Client: Which surface does this minibinder cover on the Rab-like protein from Hexamita inflata?

Target: MDKPISLVFVGDDFVGKTSFVYSILNKQLQQQYVLGVYEQIASKCTINNKVISYNLVDTPVYEDYDKIKDLSSFKDNSIFIMCYAVNNSSSLFGLVQWTQQIRSQGVLGPLVLLGMKDDLKYDASSIVTQKQLQFVKDKIGAQLDLVCSTENKYNTHFVIDQTLKLARKQYQQ

Starting binder: QDDDLELTDFSIREYKLKDGNKILRIRKRIFRWHEEELKLEIVQNVAIYLISDGKIELLSEVTKKQSISASDQ

Predicted structure:
């Protein structure tokens, strides 16, 4: 019985990872957070005329409130999408800490960096530079870095395709 | 020195518990980016409060510090 690949979204709460997941599913964005609940949503795509089943997993906030808790279900067949906002260098730098929490649980799945938002706001706090991005990519060992806007659903489907292709190579599915 | 960056951010979140009480999380992070050295320093403080029946109680407050450079592994 084949276990589907899980695309596990990780990052600061406001970078748009939940909006990304809902844009793939054509669902209305929920504005309330429920503590301690992983949302896992089964989905399918076609790659090279083969239907591939996968899960979209959004990581919740746990009781100790900056921790990813209990990743035992994601030690196999998982790829971690590390989300940051392109106009917020703090959200990029914070992915070092999020990665440390994943790795501290013995989880070794591949990482992909995903920069959210392609439109700039006039009050942006700091724009991510290429040097900052490369530094974080190297330190966490991310294998890809991608950028998307949740308002552009063609771009979000490209992210899914690229991450699934990487995960299939890693897990030979 | 001119490419160095210090960023302070705050994240304030309110979470509704099953019993109707609320958790207030206040996270302050200070990032110091040293571009020529390719070095990042992080100081994070997280304070957690319980909000119940109009009362606010500090549950925990933790500060963590770390320094990361390109020359480290």
């Amino acid at each position: 019985m084949d276990k589907p690949i899980s695309l596990v979204f990780v990052g600061d709460d406001f970078v748009g990872k939940t909006s990304f997941v809902y844009s793939i599913l054509n669902k209305q964005l929920q504005q309330q957070y429920v503590l301690g609940v992983y949302e896992q949503i089964a989905s399918k795509c076609t790659i090279n005329n083969k239907v591939i089943s996968y899960n979209l997993v959004d990581t919740p906030v746990y009781e100790d409130y900056d921790k990813i808790k209990d990743l035992s279900s994601f030690k196999d067949n998982s790829i971690f999408i590390m989300c940051y906002a392109v106009n917020n260098s703090s959200s990029l730098f914070g992915l070092v800490q999020w990665t440390q929490q994943i790795r501290s649980q013995g989880v070794l799945g591949p990482l992909v960096l995903l920069g959210m938002k392609d439109d700039l706001k006039y009050d942006a706090s700091s724009i991510v530079t290429q040097k900052q991005l490369q530094f974080v990519k190297d330190k966490i060992g991310a294998q890809l870095d991608l950028v998307c806007s949740t308002e552009n659903k063609y771009n979000t489907h490209f992210v899914i395709d690229q991450t699934l292709k990487l995960a299939r190579k890693q897990y030979q599915q | 020195q001119d490419d160095d960056l210090e960023l302070t951010d705050f994240s304030i979140r309110e979470y509704k518990l099953k019993d109707g009480n609320k958790i207030l999380r206040i996270r302050k992070r200070i990032f110091r980016w040293h571009e020529e050295e390719l070095k990042l320093e992080i100081v994070q403080n997280v304070a957690i409060y319980l909000i119940s029946d109009g009362k606010i109680e500090l549950l925990s407050e933790v500060t963590k510090k770390q320094s990361i450079s390109a020359s480290d592994q």

Consultant: Its four strands cover a helical patch around the target's Phe93 and Phe135, plus loops bearing Asp12, Asp13 and Tyr65. All structures and binding effects here are computed rather than measured, and may be mistaken.

Client: In the binder, leucine 38 to lysine, alanine 47 to isoleucine and isoleucine 68 to valine: good idea or bad?

Consultant: Bad idea; predicted binding drops. The shorter Val68 loses target Val96, position 38 still grazes target Phe135, and 47 stays off the interface. No single mutation can be blamed.

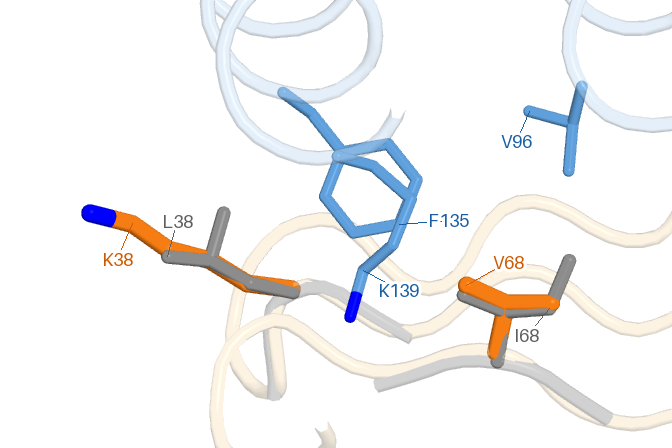
Isoleucine 68 to valine and leucine 38 to lysine near target Val96, Phe135 and Lys139, with old side chains gray, new ones orange and target residues blue. Here and below, any dashes link polar atoms that lie close in one sampled model; the discussion ignores those that don't recur across predictions.

Client: Should serine 11 to arginine, aspartate 53 to asparagine and glutamine 66 to methionine leave binding intact, or change it?

Consultant: Leave it about intact, by prediction. Arg11 gains a salt bridge to target Asp13, while Met66 forfeits hydrogen bonds to target Gln97 and Gln100, perhaps an even trade. The starting binder remains the working design.

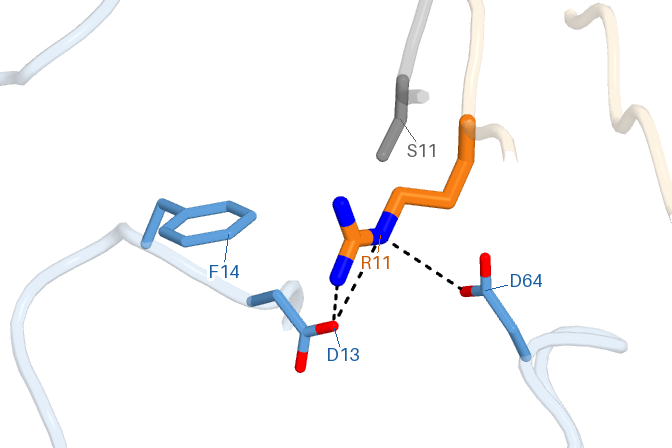
Serine 11 to arginine near target Asp13 and Phe14.

Client: Would arginine 13 to proline, phenylalanine 31 to proline and leucine 40 to tyrosine destabilise the complex?

Consultant: Yes, severely, in the model. The binder shifts, position 13 loses its salt bridge to target Asp13, and 31 loses target Phe93 and Gly94. Prolines lack a backbone hydrogen-bond donor and may also disrupt the strands.

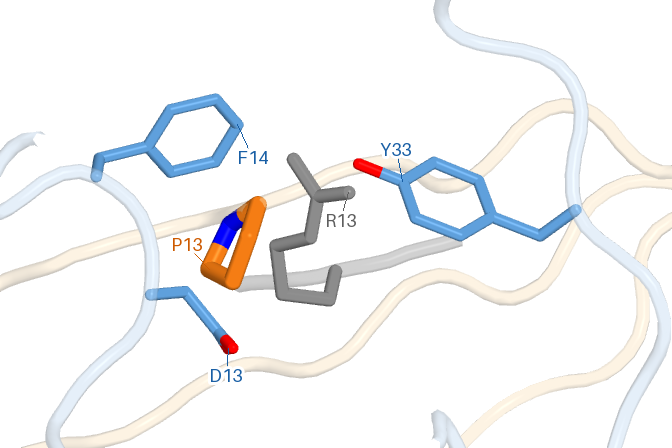
Arginine 13 to proline near target Asp13, Phe14 and Tyr33.

Client: Is tryptophan 33 to valine with leucine 40 to isoleucine a good idea?

Consultant: No; predicted binding drops sharply. Tryptophan spans target Phe93, Gln132 and Phe135, whereas valine misses Gln132. Ile40 also trades target Phe135 for Val96, so the aromatic patch is probably less well covered.

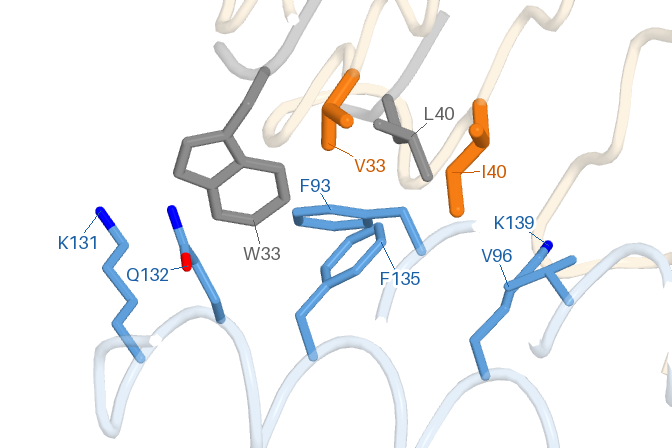
Tryptophan 33 to valine and leucine 40 to isoleucine near target Phe93 and Phe135.

Client: Do tyrosine 15 to phenylalanine and lysine 16 to proline change binding?

Consultant: Yes, for the better, by prediction, and both enter the working design. The contacts don't readily explain it: Phe15 keeps target Tyr65 but loses Leu35 and Val61, and position 16 stays off the interface. Binder Arg13 and Arg25 do gain packing against target aspartates.

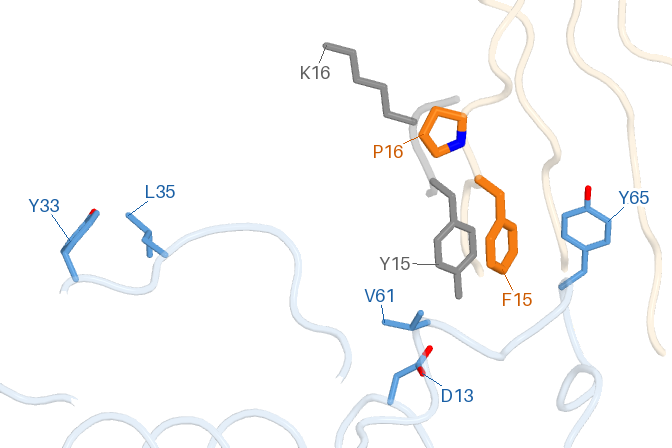
Tyrosine 15 to phenylalanine and lysine 16 to proline near target Leu35, Val61 and Tyr65.

Client: Would tryptophan 33 to valine with isoleucine 68 to valine destabilise the complex?

Consultant: Yes, a large loss is predicted. Position 33 again loses target Gln132, and 68 loses target Phe135. Both Val33 variants fare very poorly, suggesting that the broad tryptophan ring matters.

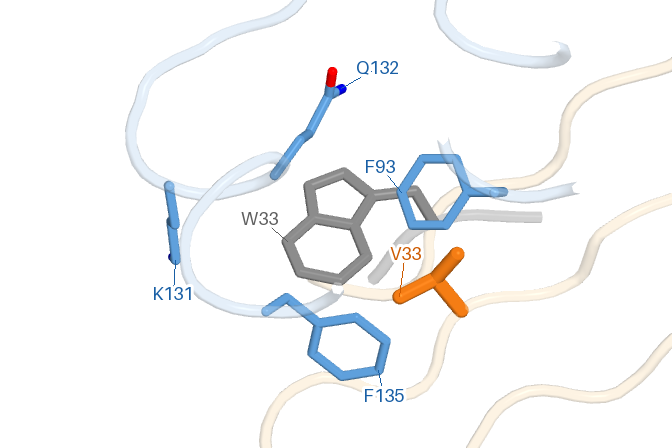
Tryptophan 33 to valine near target Phe93, Gln132 and Phe135.

Client: Aspartate 2 to lysine, isoleucine 23 to leucine and leucine 38 to lysine: good or bad?

Consultant: Bad; modelled affinity falls. Binder positions 23, 15 and 25 all let go of target Tyr65, a plausible cause. Position 2 remains free, and 38 still only brushes target Phe135.

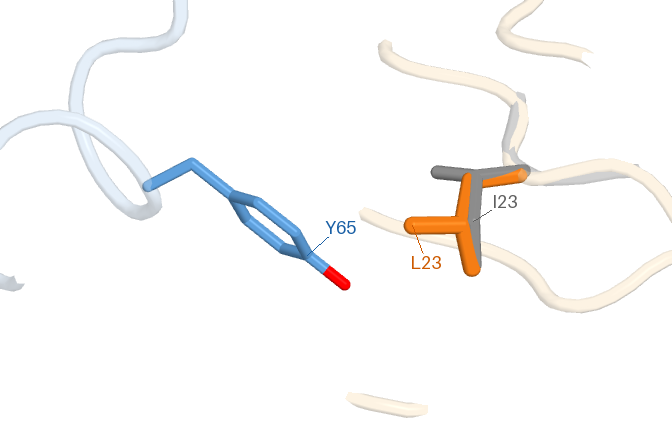
Isoleucine 23 to leucine near target Tyr65, with the old binder overlaid on the new pose.

Client: Should binding stay intact with phenylalanine 15 to glutamate, arginine 29 to threonine and isoleucine 68 to glutamine?

Consultant: No, it is expected to worsen. Thr29 cannot keep the salt bridge to target Asp12, while the polar Glu15 and Gln68 lose the target's Tyr65 and Phe135 rings respectively. Each loss could contribute.

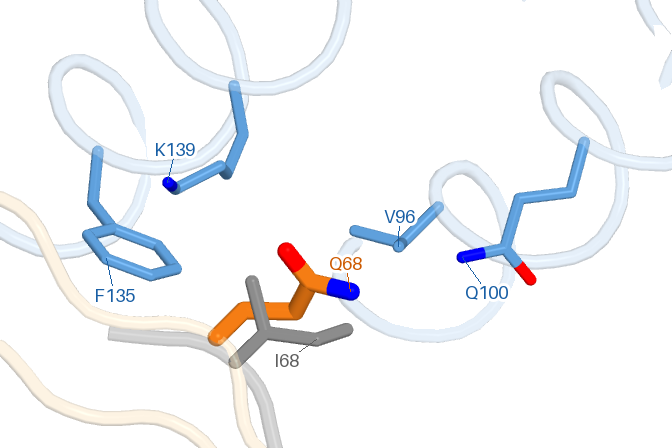
Isoleucine 68 to glutamine near target Val96, Phe135 and Lys139.

Client: Would leucine 5 to serine, phenylalanine 15 to asparagine and leucine 38 to glutamate loosen the complex?

Consultant: Yes, it is predicted to be less stable. Ser5 gains a hydrogen bond to target Ser90, and Glu38 a salt bridge to target Lys131. But the binder shifts, its Asn15 misses target Tyr65, and its Leu7 leaves target Phe93. The lost packing may outweigh the polar gains.

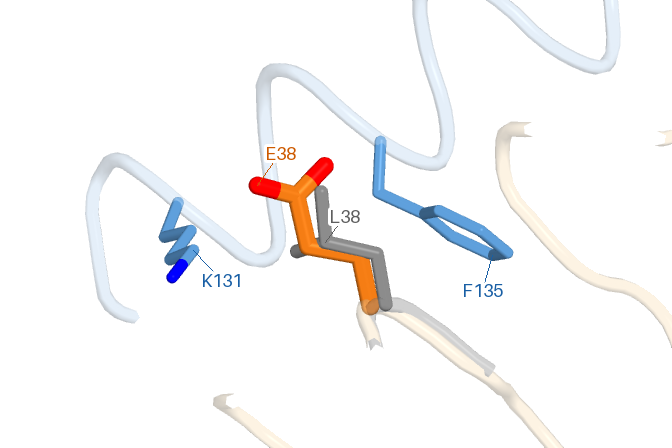
Leucine 38 to glutamate near target Lys131 and Phe135.

Client: Are leucine 5 to tyrosine, leucine 7 to asparagine and leucine 40 to alanine good for binding?

Consultant: No; computed binding falls steeply. Position 7 loses target Phe93, the small Ala40 no longer reaches target Phe135, and the binder moves. Hydrogen bonds from Tyr5 to target Ser89 and Gln132 apparently cannot replace that hydrophobic cover.

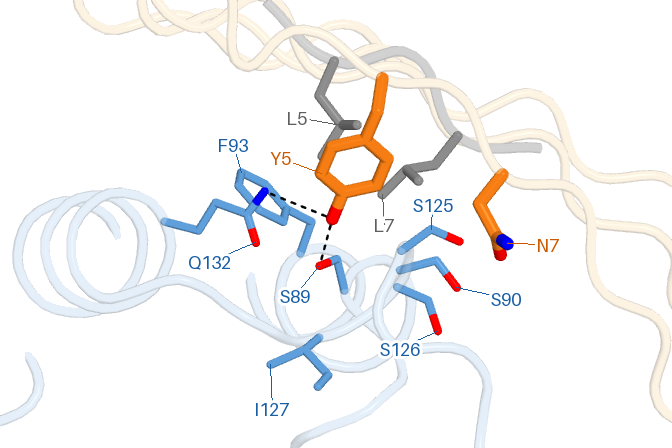
Leucine 5 to tyrosine and leucine 7 to asparagine near target Ser89, Phe93 and Gln132.

Client: Should I expect phenylalanine 15 to tyrosine, arginine 27 to asparagine and serine 69 to isoleucine to alter binding?

Consultant: Yes, for the worse, in the model. Asn27 gives up salt bridges to target Asp12 and Asp66, and position 69 loses its backbone hydrogen bond to target Lys139. The restored Tyr15 merely skims target Asp64.

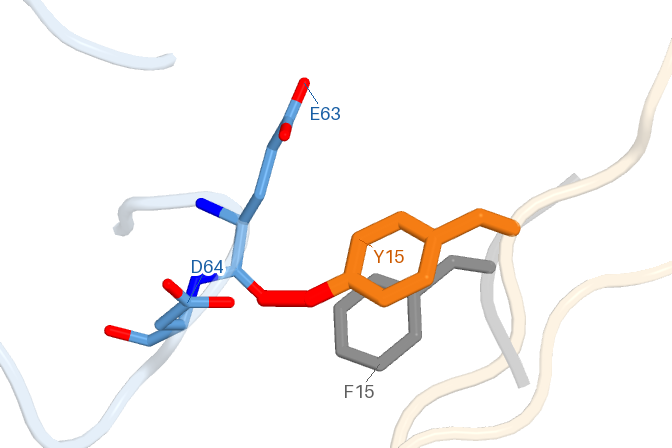
Phenylalanine 15 to tyrosine near target Glu63 and Asp64, with the old binder overlaid on the new pose.

Client: Would phenylalanine 15 to aspartate and glutamine 73 to glutamate destabilise the complex?

Consultant: Yes, that is the prediction. Asp15 loses target Tyr65, and the terminal Glu73 loses a faint contact with target Lys139. A negative charge at 15 probably suits neither the target's tyrosine ring nor its acidic neighbours.

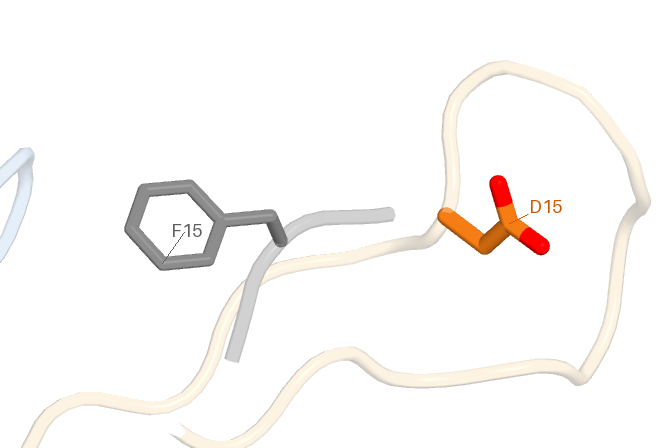
Phenylalanine 15 to aspartate, with the old binder overlaid on the new pose and no target residue near enough to draw.

Client: Aspartate 3 to proline, serine 60 to lysine and isoleucine 68 to valine: good idea or bad?

Consultant: Good idea; predicted affinity rises, and all three join the working design. The contacts don't say why: positions 3 and 60 lie off the interface, and Val68 simply keeps target Val96, Phe135 and Lys139. Valine is evidently tolerated here, despite appearing in earlier losing variants.

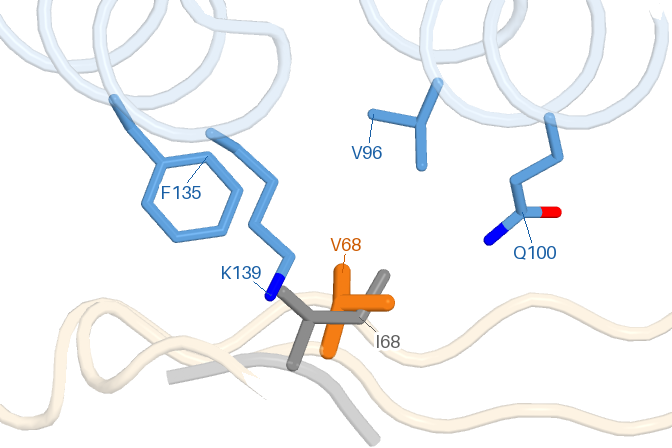
Isoleucine 68 to valine near target Val96, Phe135 and Lys139.

Client: Do isoleucine 23 to leucine, isoleucine 42 to threonine and isoleucine 48 to valine leave binding intact?

Consultant: Roughly intact, as modelled, and the working design stays as it is. Positions 23 and 48 turn from target Tyr65 toward Glu63, and Thr42 meets target Gln97 more lightly. These contacts seem to have some latitude.

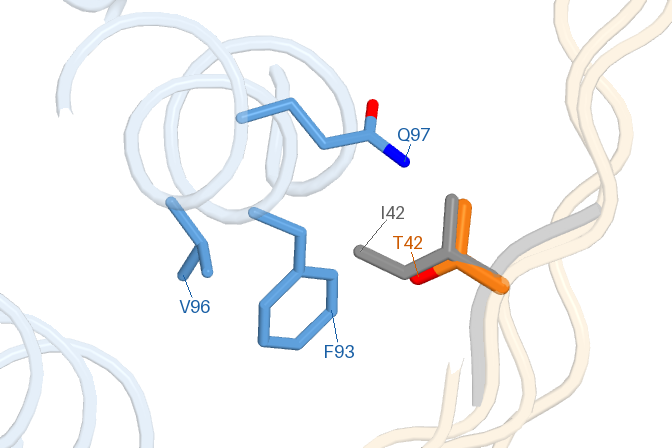
Isoleucine 42 to threonine near target Phe93, Val96 and Gln97.

Client: Would arginine 13 to isoleucine, arginine 29 to methionine and isoleucine 42 to arginine destabilise the complex?

Consultant: Yes, greatly, by prediction. The binder cannot be placed reliably, so its new contacts are unknown. Removing the arginines that pair with target Asp13 and Asp12 is a plausible cause, though a bulky Arg42 beside target Gln97 could also hurt.

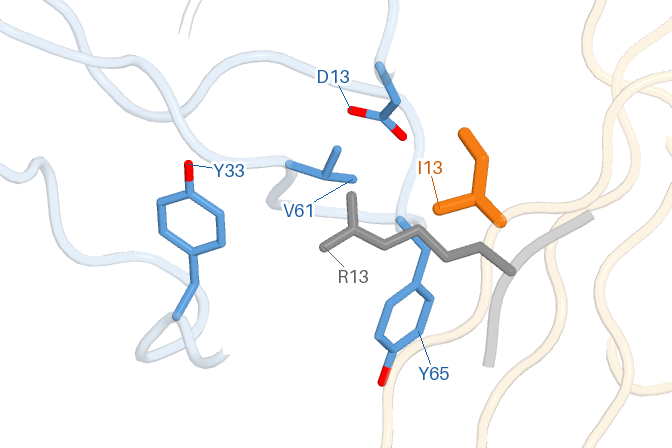
Arginine 13 to isoleucine near target Asp13 and Tyr33, with the variant overlaid on the earlier pose.

Client: Leucine 17 to lysine and arginine 29 to alanine: good or bad?

Consultant: Bad; expected binding drops. Position 17 loses only a glancing contact with target Tyr65, but binder positions 29 and 27 both lose their salt bridges to target Asp12, which probably matters more.

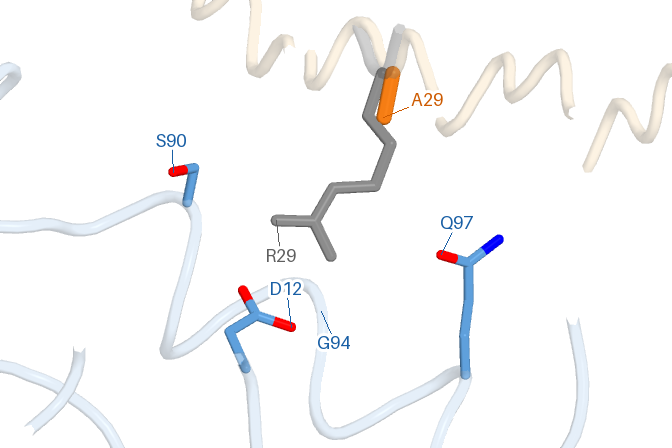
Arginine 29 to alanine near target Asp12, Ser90 and Gln97.

Client: Which design comes out best overall?

Consultant: The working design, predicted to bind far better than the start, with a confidently modelled interface. It carries aspartate 3 to proline, tyrosine 15 to phenylalanine, lysine 16 to proline, serine 60 to lysine and isoleucine 68 to valine.

Its sequence: QDPDLELTDFSIREFPLKDGNKILRIRKRIFRWHEEELKLEIVQNVAIYLISDGKIELLKEVTKKQSVSASDQ

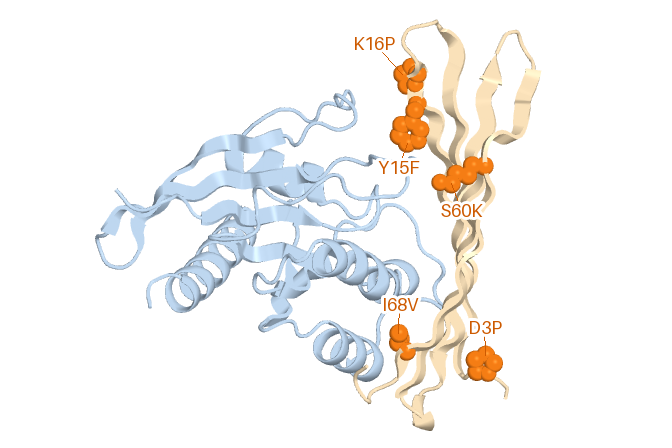
The final complex, with the target pale blue, the binder pale orange and mutated side chains as orange spheres.

Client: So what does this target want from a binder?

Consultant: The predictions favor large hydrophobic side chains over target Phe93 and Phe135, supplied by binder Leu7, Phe31, Trp33 and Leu40, with valine or isoleucine at 68. They favor arginines at binder positions 13, 27 and 29 facing target Asp12 and Asp13. They also favor phenylalanine at 15 against target Tyr65; in the final complex it reaches target Leu35 and Val61 too.

They argue against shrinking binder Trp33 or Leu40, removing those arginines, placing prolines at 13 and 31, or putting an acid or amide at 15. Since every variant combines mutations, each preference is an inference.